Q: The target is a bacterial YlxR domain-containing protein: MAPERTCIGCRQRAPVVDLARISWSDTAAAPVLDIRGSGRGAWLHIDTDCAALTGPEALSRALRRPVDRAQADNLLAGWPTMVVRRPSSKG

The starting design is a 93-residue minibinder: MSPAEIERALRRLERRLERARSRAERKRVIRRFMRRHGLAGLFRRLVRKLDRYTRSAREMIDLTVYLLRQTLYAMYPPELDEAYEAARRRAQQ

In silico complex, binder last:
Amino acid sequence: MAPERTCIGCRQRAPVVDLARISWSDTAAAPVLDIRGSGRGAWLHIDTDCAALTGPEALSRALRRPVDRAQADNLLAGWPTMVVRRPSSKG
Amino acid sequence: MSPAEIERALRRLERRLERARSRAERKRVIRRFMRRHGLAGLFRRLVRKLDRYTRSAREMIDLTVYLLRQTLYAMYPPELDEAYEAARRRAQQ
Repeated sequence: MAPERTCIGCRQRAPVVDLARISWSDTAAAPVLDIRGSGRGAWLHIDTDCAALTGPEALSRALRRPVDRAQADNLLAGWPTMVVRRPSSKG
Repeated sequence: MSPAEIERALRRLERRLERARSRAERKRVIRRFMRRHGLAGLFRRLVRKLDRYTRSAREMIDLTVYLLRQTLYAMYPPELDEAYEAARRRAQQ
């Protein structure tokens, strides 16, 4: 069975291939788009509607970290296009 | 698959995608990779997302590698490695 996770925006399960993973970076002290794969993290559909449903409260719950409005806005700026337009994650 | 094996497989995939000369060729490379890793049933879903959100070869490659990395780590979760790593830390302390 292909792996599934629950989207924090729409609260529905989806195959991981539809989702981006968000995790907390201790270095940045902020939520970041994760390039490492599975484990603890928040999952969000790569589409506009689910990003619009996602805010600091949902991110704070999923990451168990205090995420404020500025951090959420910074993460989600240009979603979902930012997922593809990131400079090559270098790795 | 270990994390090291996953990353090696993805580096090989990325190189093949970079060598491909057309979007159709990249799709064939992706299909072959997904079949090898038990993901054949998700191929059309992935391609639909690539067609919707990517315009350049670079964008297509980057989104493909990102999504397949996340999928493989979900299939081979670090939680199993986490218990092993915890035991290793105790032995090293």

How does it sit on the target?

A: The binder leans on its third and fourth helices. Its Leu42, Arg45, Leu46 and Leu67 gather around target Val17, and Arg45 forms a salt bridge with target Asp18. Binder Tyr66 and Gln70 hydrogen-bond to the target backbone, while Tyr53 and Leu63 meet a nonpolar patch made of target Ile46, Pro80 and Val84. All structures and binding effects here are computed estimates, untested by experiment.

Q: What does R45S, in the third helix, do?

A: This mutant ranks worse than the start. Arginine lies along target Pro15, Val17 and Asp18, pairing with the aspartate's charge. Serine keeps only a hydrogen bond to Asp18, so lost reach and charge probably explain the decline.

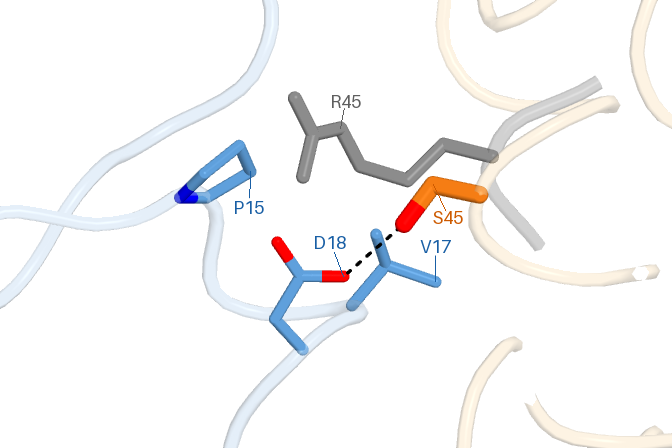
R45S beside target Pro15, Val17 and Asp18, with the old side chain gray, the new one orange and target residues blue. Here and below, any dashes link polar atoms that lie close in one sampled model; the description keeps to bonds found in a majority of the models.

Q: And L67K, in the fourth helix?

A: It is predicted to bind far more weakly. Leu67 rests against target Val17, and lysine would bring a charge to that nonpolar contact. This is only a likely cause, since the mutant cannot be placed reliably on the target.

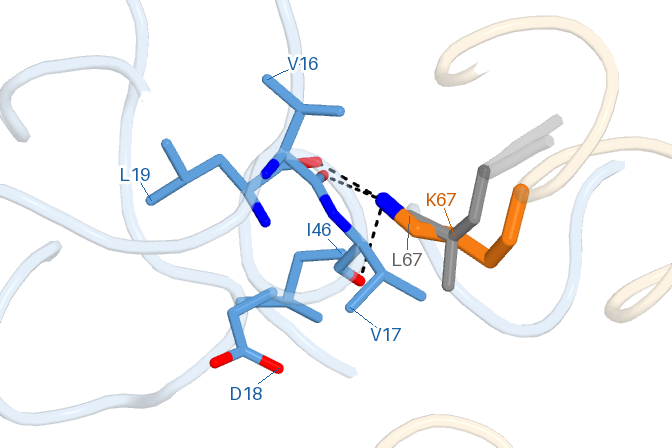
L67K with target Val16, Val17, Asp18, Leu19 and Ile46.

Q: How about Q70I, a turn further along?

A: The modelled interface deteriorates. Gln70 lies against target Arg21 and Trp43 and hydrogen-bonds to the backbone of target Asp34. Isoleucine touches target Val16 and Trp43, but its side chain cannot hydrogen-bond, which suggests that the amide matters.

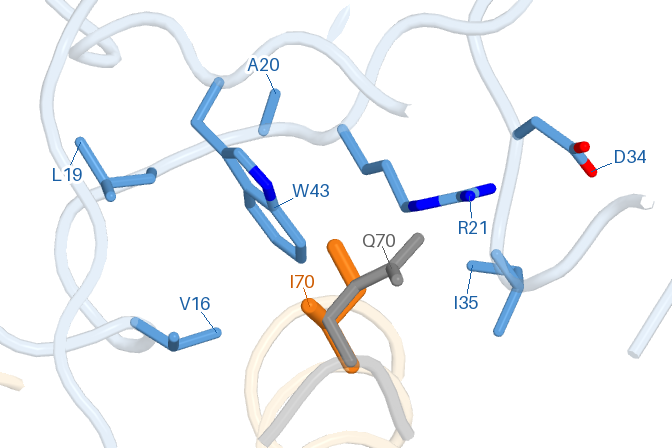
Q70I among target Val16, Arg21, Asp34 and Trp43.

Q: What happens with R45K+Y66M+T71M?

A: It ranks far worse, and no dependable binding arrangement emerges. Lysine keeps the charge at position 45, but methionines replace both the ring against target Ala20 and Ile35 and the small threonine against target Pro3. Their separate effects are unknown.

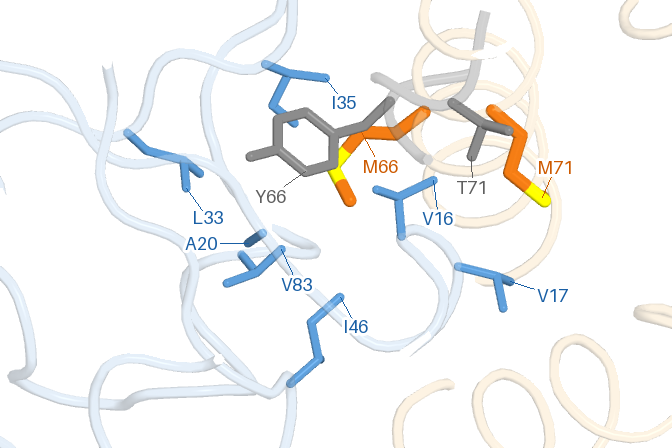
Y66M and T71M near target Val16, Val17, Ala20 and Ile35.

Q: What about R69T+Q70Y+Y76N, all in the fourth helix?

A: The combination is computed to be strongly unfavorable. Tyr70 still meets target Arg21 and Trp43, with a backbone hydrogen bond to target Ile35 instead of Asp34. Thr69 only grazes Ile35, binder Tyr73 loses target Arg36, and position 76 has no lasting contact either way. Thinner coverage of that target loop may contribute.

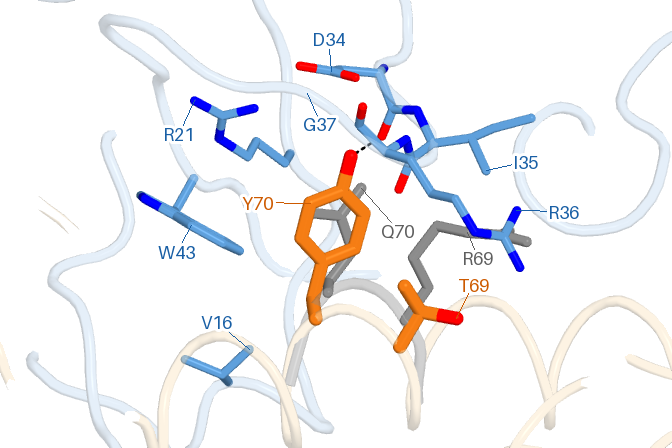
Q70Y and R69T with target Arg21, Asp34, Ile35, Arg36 and Trp43.

Q: How does T54D+R69W+A74S fare?

A: It is predicted to bind worse. Trp69 meets target Arg36 in place of Ile35, Ser74 adds target Val16, and loop residue 54 gives up a faint touch on target Val84. Binder Leu42 also leaves target Pro15 and Val17, a nonpolar loss that may outweigh the gains.

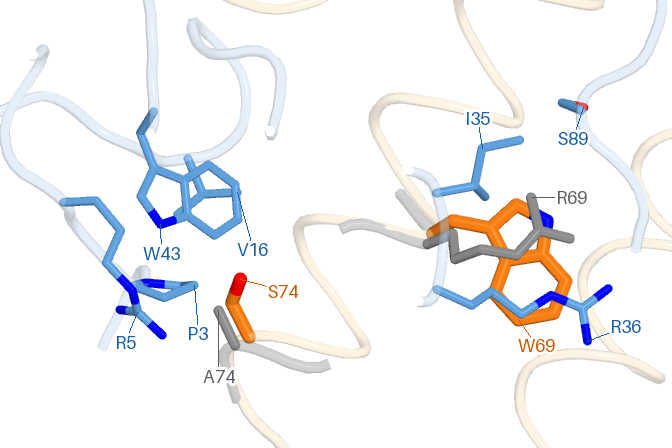
A74S and R69W with target Pro3, Val16, Ile35 and Arg36.

Q: And L42K+Q70R+A74G?

A: This mutant ranks far worse, with no trustworthy placement. Positive charges replace a leucine on target Ala2, Pro15 and Val17 and a glutamine beside target Arg21, while glycine may loosen the helix. Any of these could be responsible.

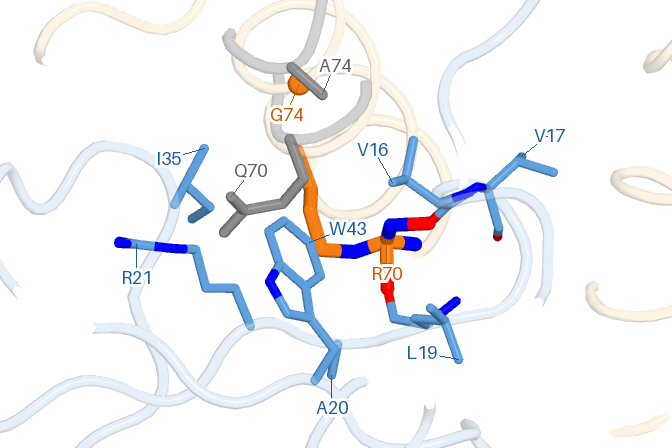
Q70R and A74G near target Val16, Arg21, Ile35 and Trp43.

Q: What comes of R45P+L63M+Y66F?

A: The modelled interface deteriorates sharply. Pro45 loses the salt bridge to target Asp18 and may distort the third helix. Phe66 stays on target Ala20 and Ile35 but lacks the hydroxyl for tyrosine's hydrogen bonds to the backbone. Met63 still reaches target Val84, leaving the other two as likelier causes.

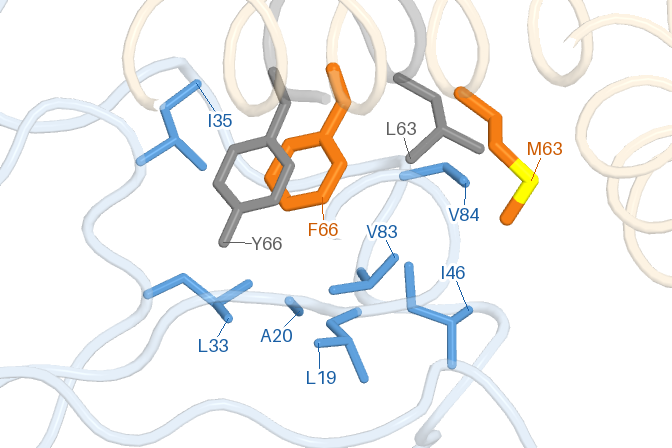
Y66F and L63M with target Ala20, Ile35, Val83 and Val84.

Q: Where does L42F+Y73L+Y76N land?

A: It ranks worse. In its loop, Phe42 meets the same target residues as leucine, and position 76 remains out of steady contact. Leu73 only brushes target Arg36, so losing a flat ring against that arginine is a plausible cost.

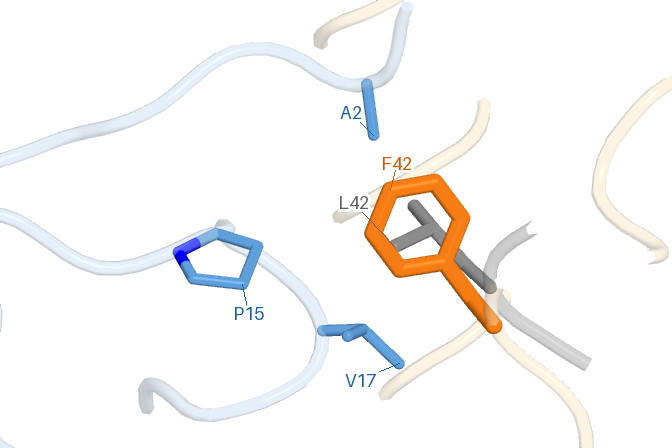
L42F against target Ala2, Pro15 and Val17.

Q: What is the effect of K49I+R58Q+T71Y?

A: It is predicted to bind much more weakly. Ile49 keeps target Asp18 but loses Ile46, and Gln58 drops a marginal contact with target Ser88. Tyr71 adds target Val16, yet binder Tyr66 and Gln70 both lose their hydrogen bonds to target Asp34, with Gln70 finding other backbone partners. The bulky ring may shift the helix, though the cause is unclear.

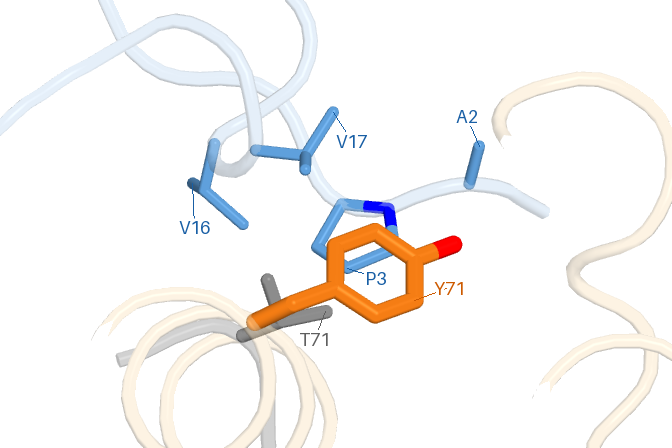
T71Y beside target Ala2, Pro3, Val16 and Val17.

Q: And R45K+L63K+Y66E?

A: This set is computed to be highly unfavorable, and its position on the target is uncertain. Binder residues 63 and 66 normally cover target Val84, Ala20 and Ile35. Charged groups would probably shed water there with little compensation.

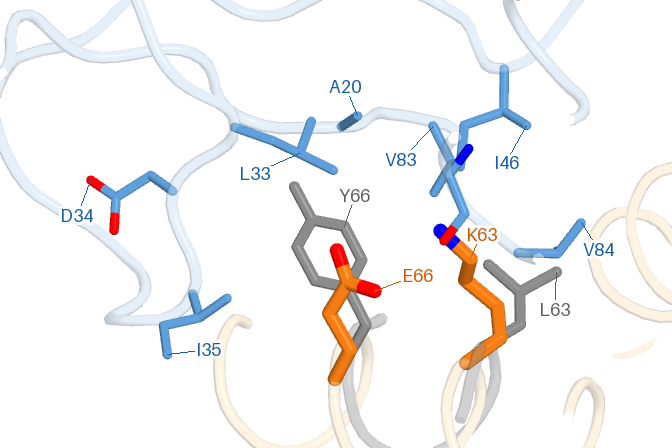
Y66E and L63K, laid onto the earlier design's pose, near target Ala20, Ile35, Val83 and Val84.

Q: What does K49L do in the third helix?

A: It ranks better and becomes the working design. Lys49 lies against target Asp18 and Ile46, whereas leucine only skims these and Val17. Binder Arg45 also loses some packing, so the contacts do not explain the gain. Leucine may suit the helix or its partly nonpolar surroundings better.

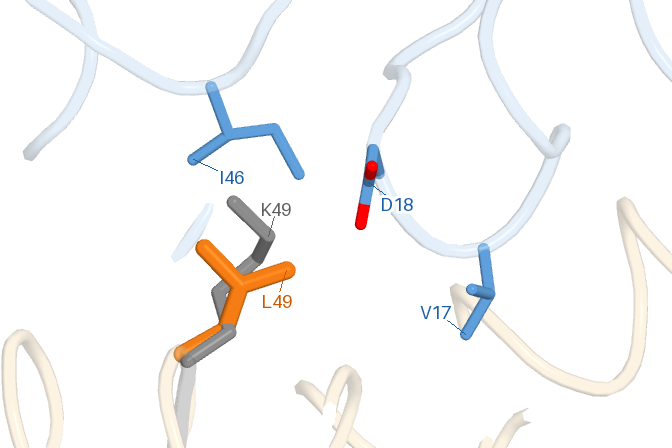
K49L beside target Val17, Asp18 and Ile46.

Q: On that background, how does L49N+R69S+E85D do?

A: It is predicted to bind worse than the working design. Asn49 hydrogen-bonds to target Val17 and Asp18, and Asp85, in the fifth helix, to the backbone of target Ser38. However, Ser69 loses target Arg36, and binder Leu46 and Leu67 lose target Val17 and Ile46, respectively. The new polar contacts apparently fail to repay the lost packing.

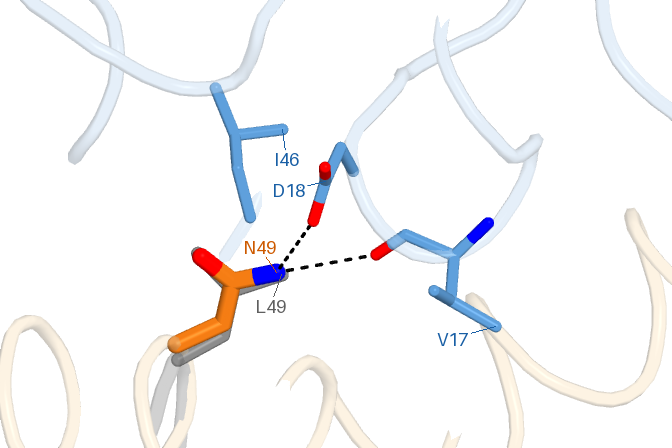
L49N with target Val17, Asp18 and Ile46.

Q: What about A74N+P78H+E79S, around the end of the fourth helix?

A: That mutant ranks far worse. Asn74 keeps target Pro3 and adds a hydrogen bond to target Arg5, while the two loop residues lose faint contacts around target Ser38. Binder Tyr66 loses its bond to target Asp34, and Thr71 leaves Pro3. These mixed changes do not clearly account for so large a drop.

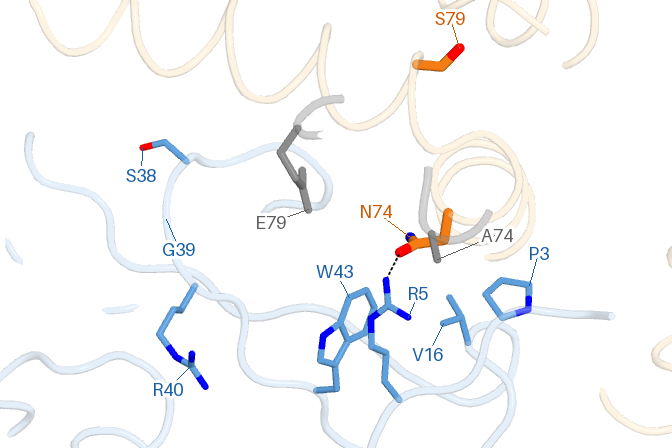
A74N and E79S near target Pro3, Arg5, Ser38 and Gly39.

Q: And L49F+Y53L+A74G?

A: Binding is predicted to be much weaker. Phe49 settles against target Asp18, but Leu53 scarcely reaches target Ile46, Pro80 and Val84, which tyrosine covers. Gly74 likewise retains little contact with target Pro3. The smaller residues probably leave these surfaces underfilled.

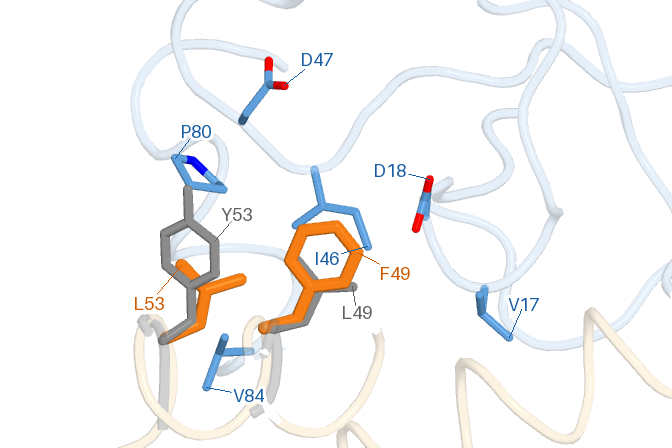
Y53L and L49F with target Asp18, Ile46, Pro80 and Val84.

Q: How does L42V+L63F+P77F compare?

A: The modelled interface improves, making this the working design. Val42 keeps target Ala2, Pro15 and Val17. Phe63 presses against target Ile46, Val83 and Val84, where leucine only grazes the valines, and loop residue Phe77 lightly touches target Arg5. The backbone of binder Ala74 gains a hydrogen bond to Arg5, although Tyr66 loses one to target Arg21. Fuller packing by Phe63 is a reasonable explanation, but no mutant isolates it.

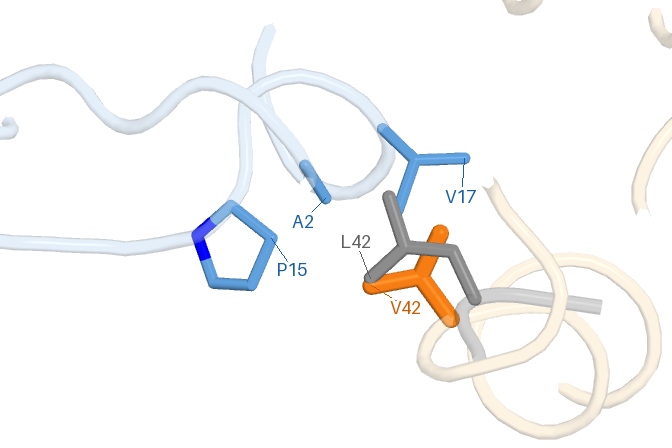
L42V against target Ala2, Pro15 and Val17.

Q: Which design is best overall?

A: The one carrying L42V+K49L+L63F+P77F, which ranks far better than the start and has a confidently predicted interface: MSPAEIERALRRLERRLERARSRAERKRVIRRFMRRHGLAGVFRRLVRLLDRYTRSAREMIDFTVYLLRQTLYAMYFPELDEAYEAARRRAQQ

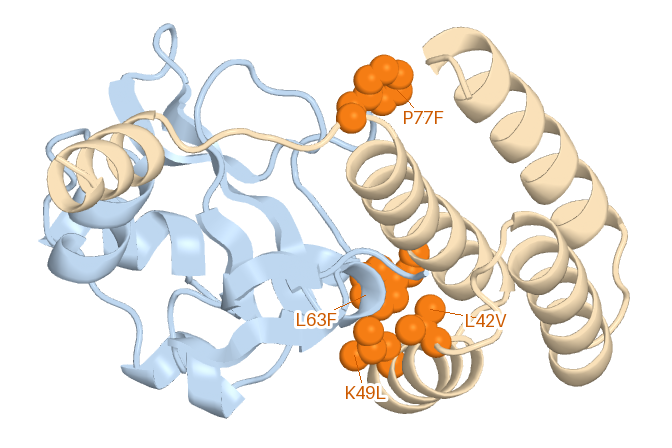
The whole final complex, with the target pale blue, the binder pale orange and the side chains that differ from the start as orange spheres.

Q: So what does this target want from a binder?

A: The predictions favor nonpolar coverage with a few well-placed polar groups. Binder Val42 and Leu46 cover target Val17, while Thr71, Ala74 and Met75 surround target Pro3. Aromatic rings suit binder positions 53 and 63, over target Ile46 and Val84, and positions 66 and 73, along target Ile35. Leucine is preferred to lysine at 49, despite little direct contact.

Among the polar groups, they favor binder Arg45 for its salt bridge to target Asp18, and Gln70, whose amide finally bonds to the backbone of target Leu19 and Arg21. Binder Glu59, Glu79 and Asp81 pair with target Arg85, Arg21 and Arg40, respectively, though their individual value is unknown.

Single mutations argue against serine at binder position 45, lysine at 67 and isoleucine at 70. Combined mutations suggest, less firmly, avoiding charges at 42, 63 and 66, proline or glycine in the contacting helices, smaller replacements for the tyrosines, and new hydrogen bonds that come at the expense of packing.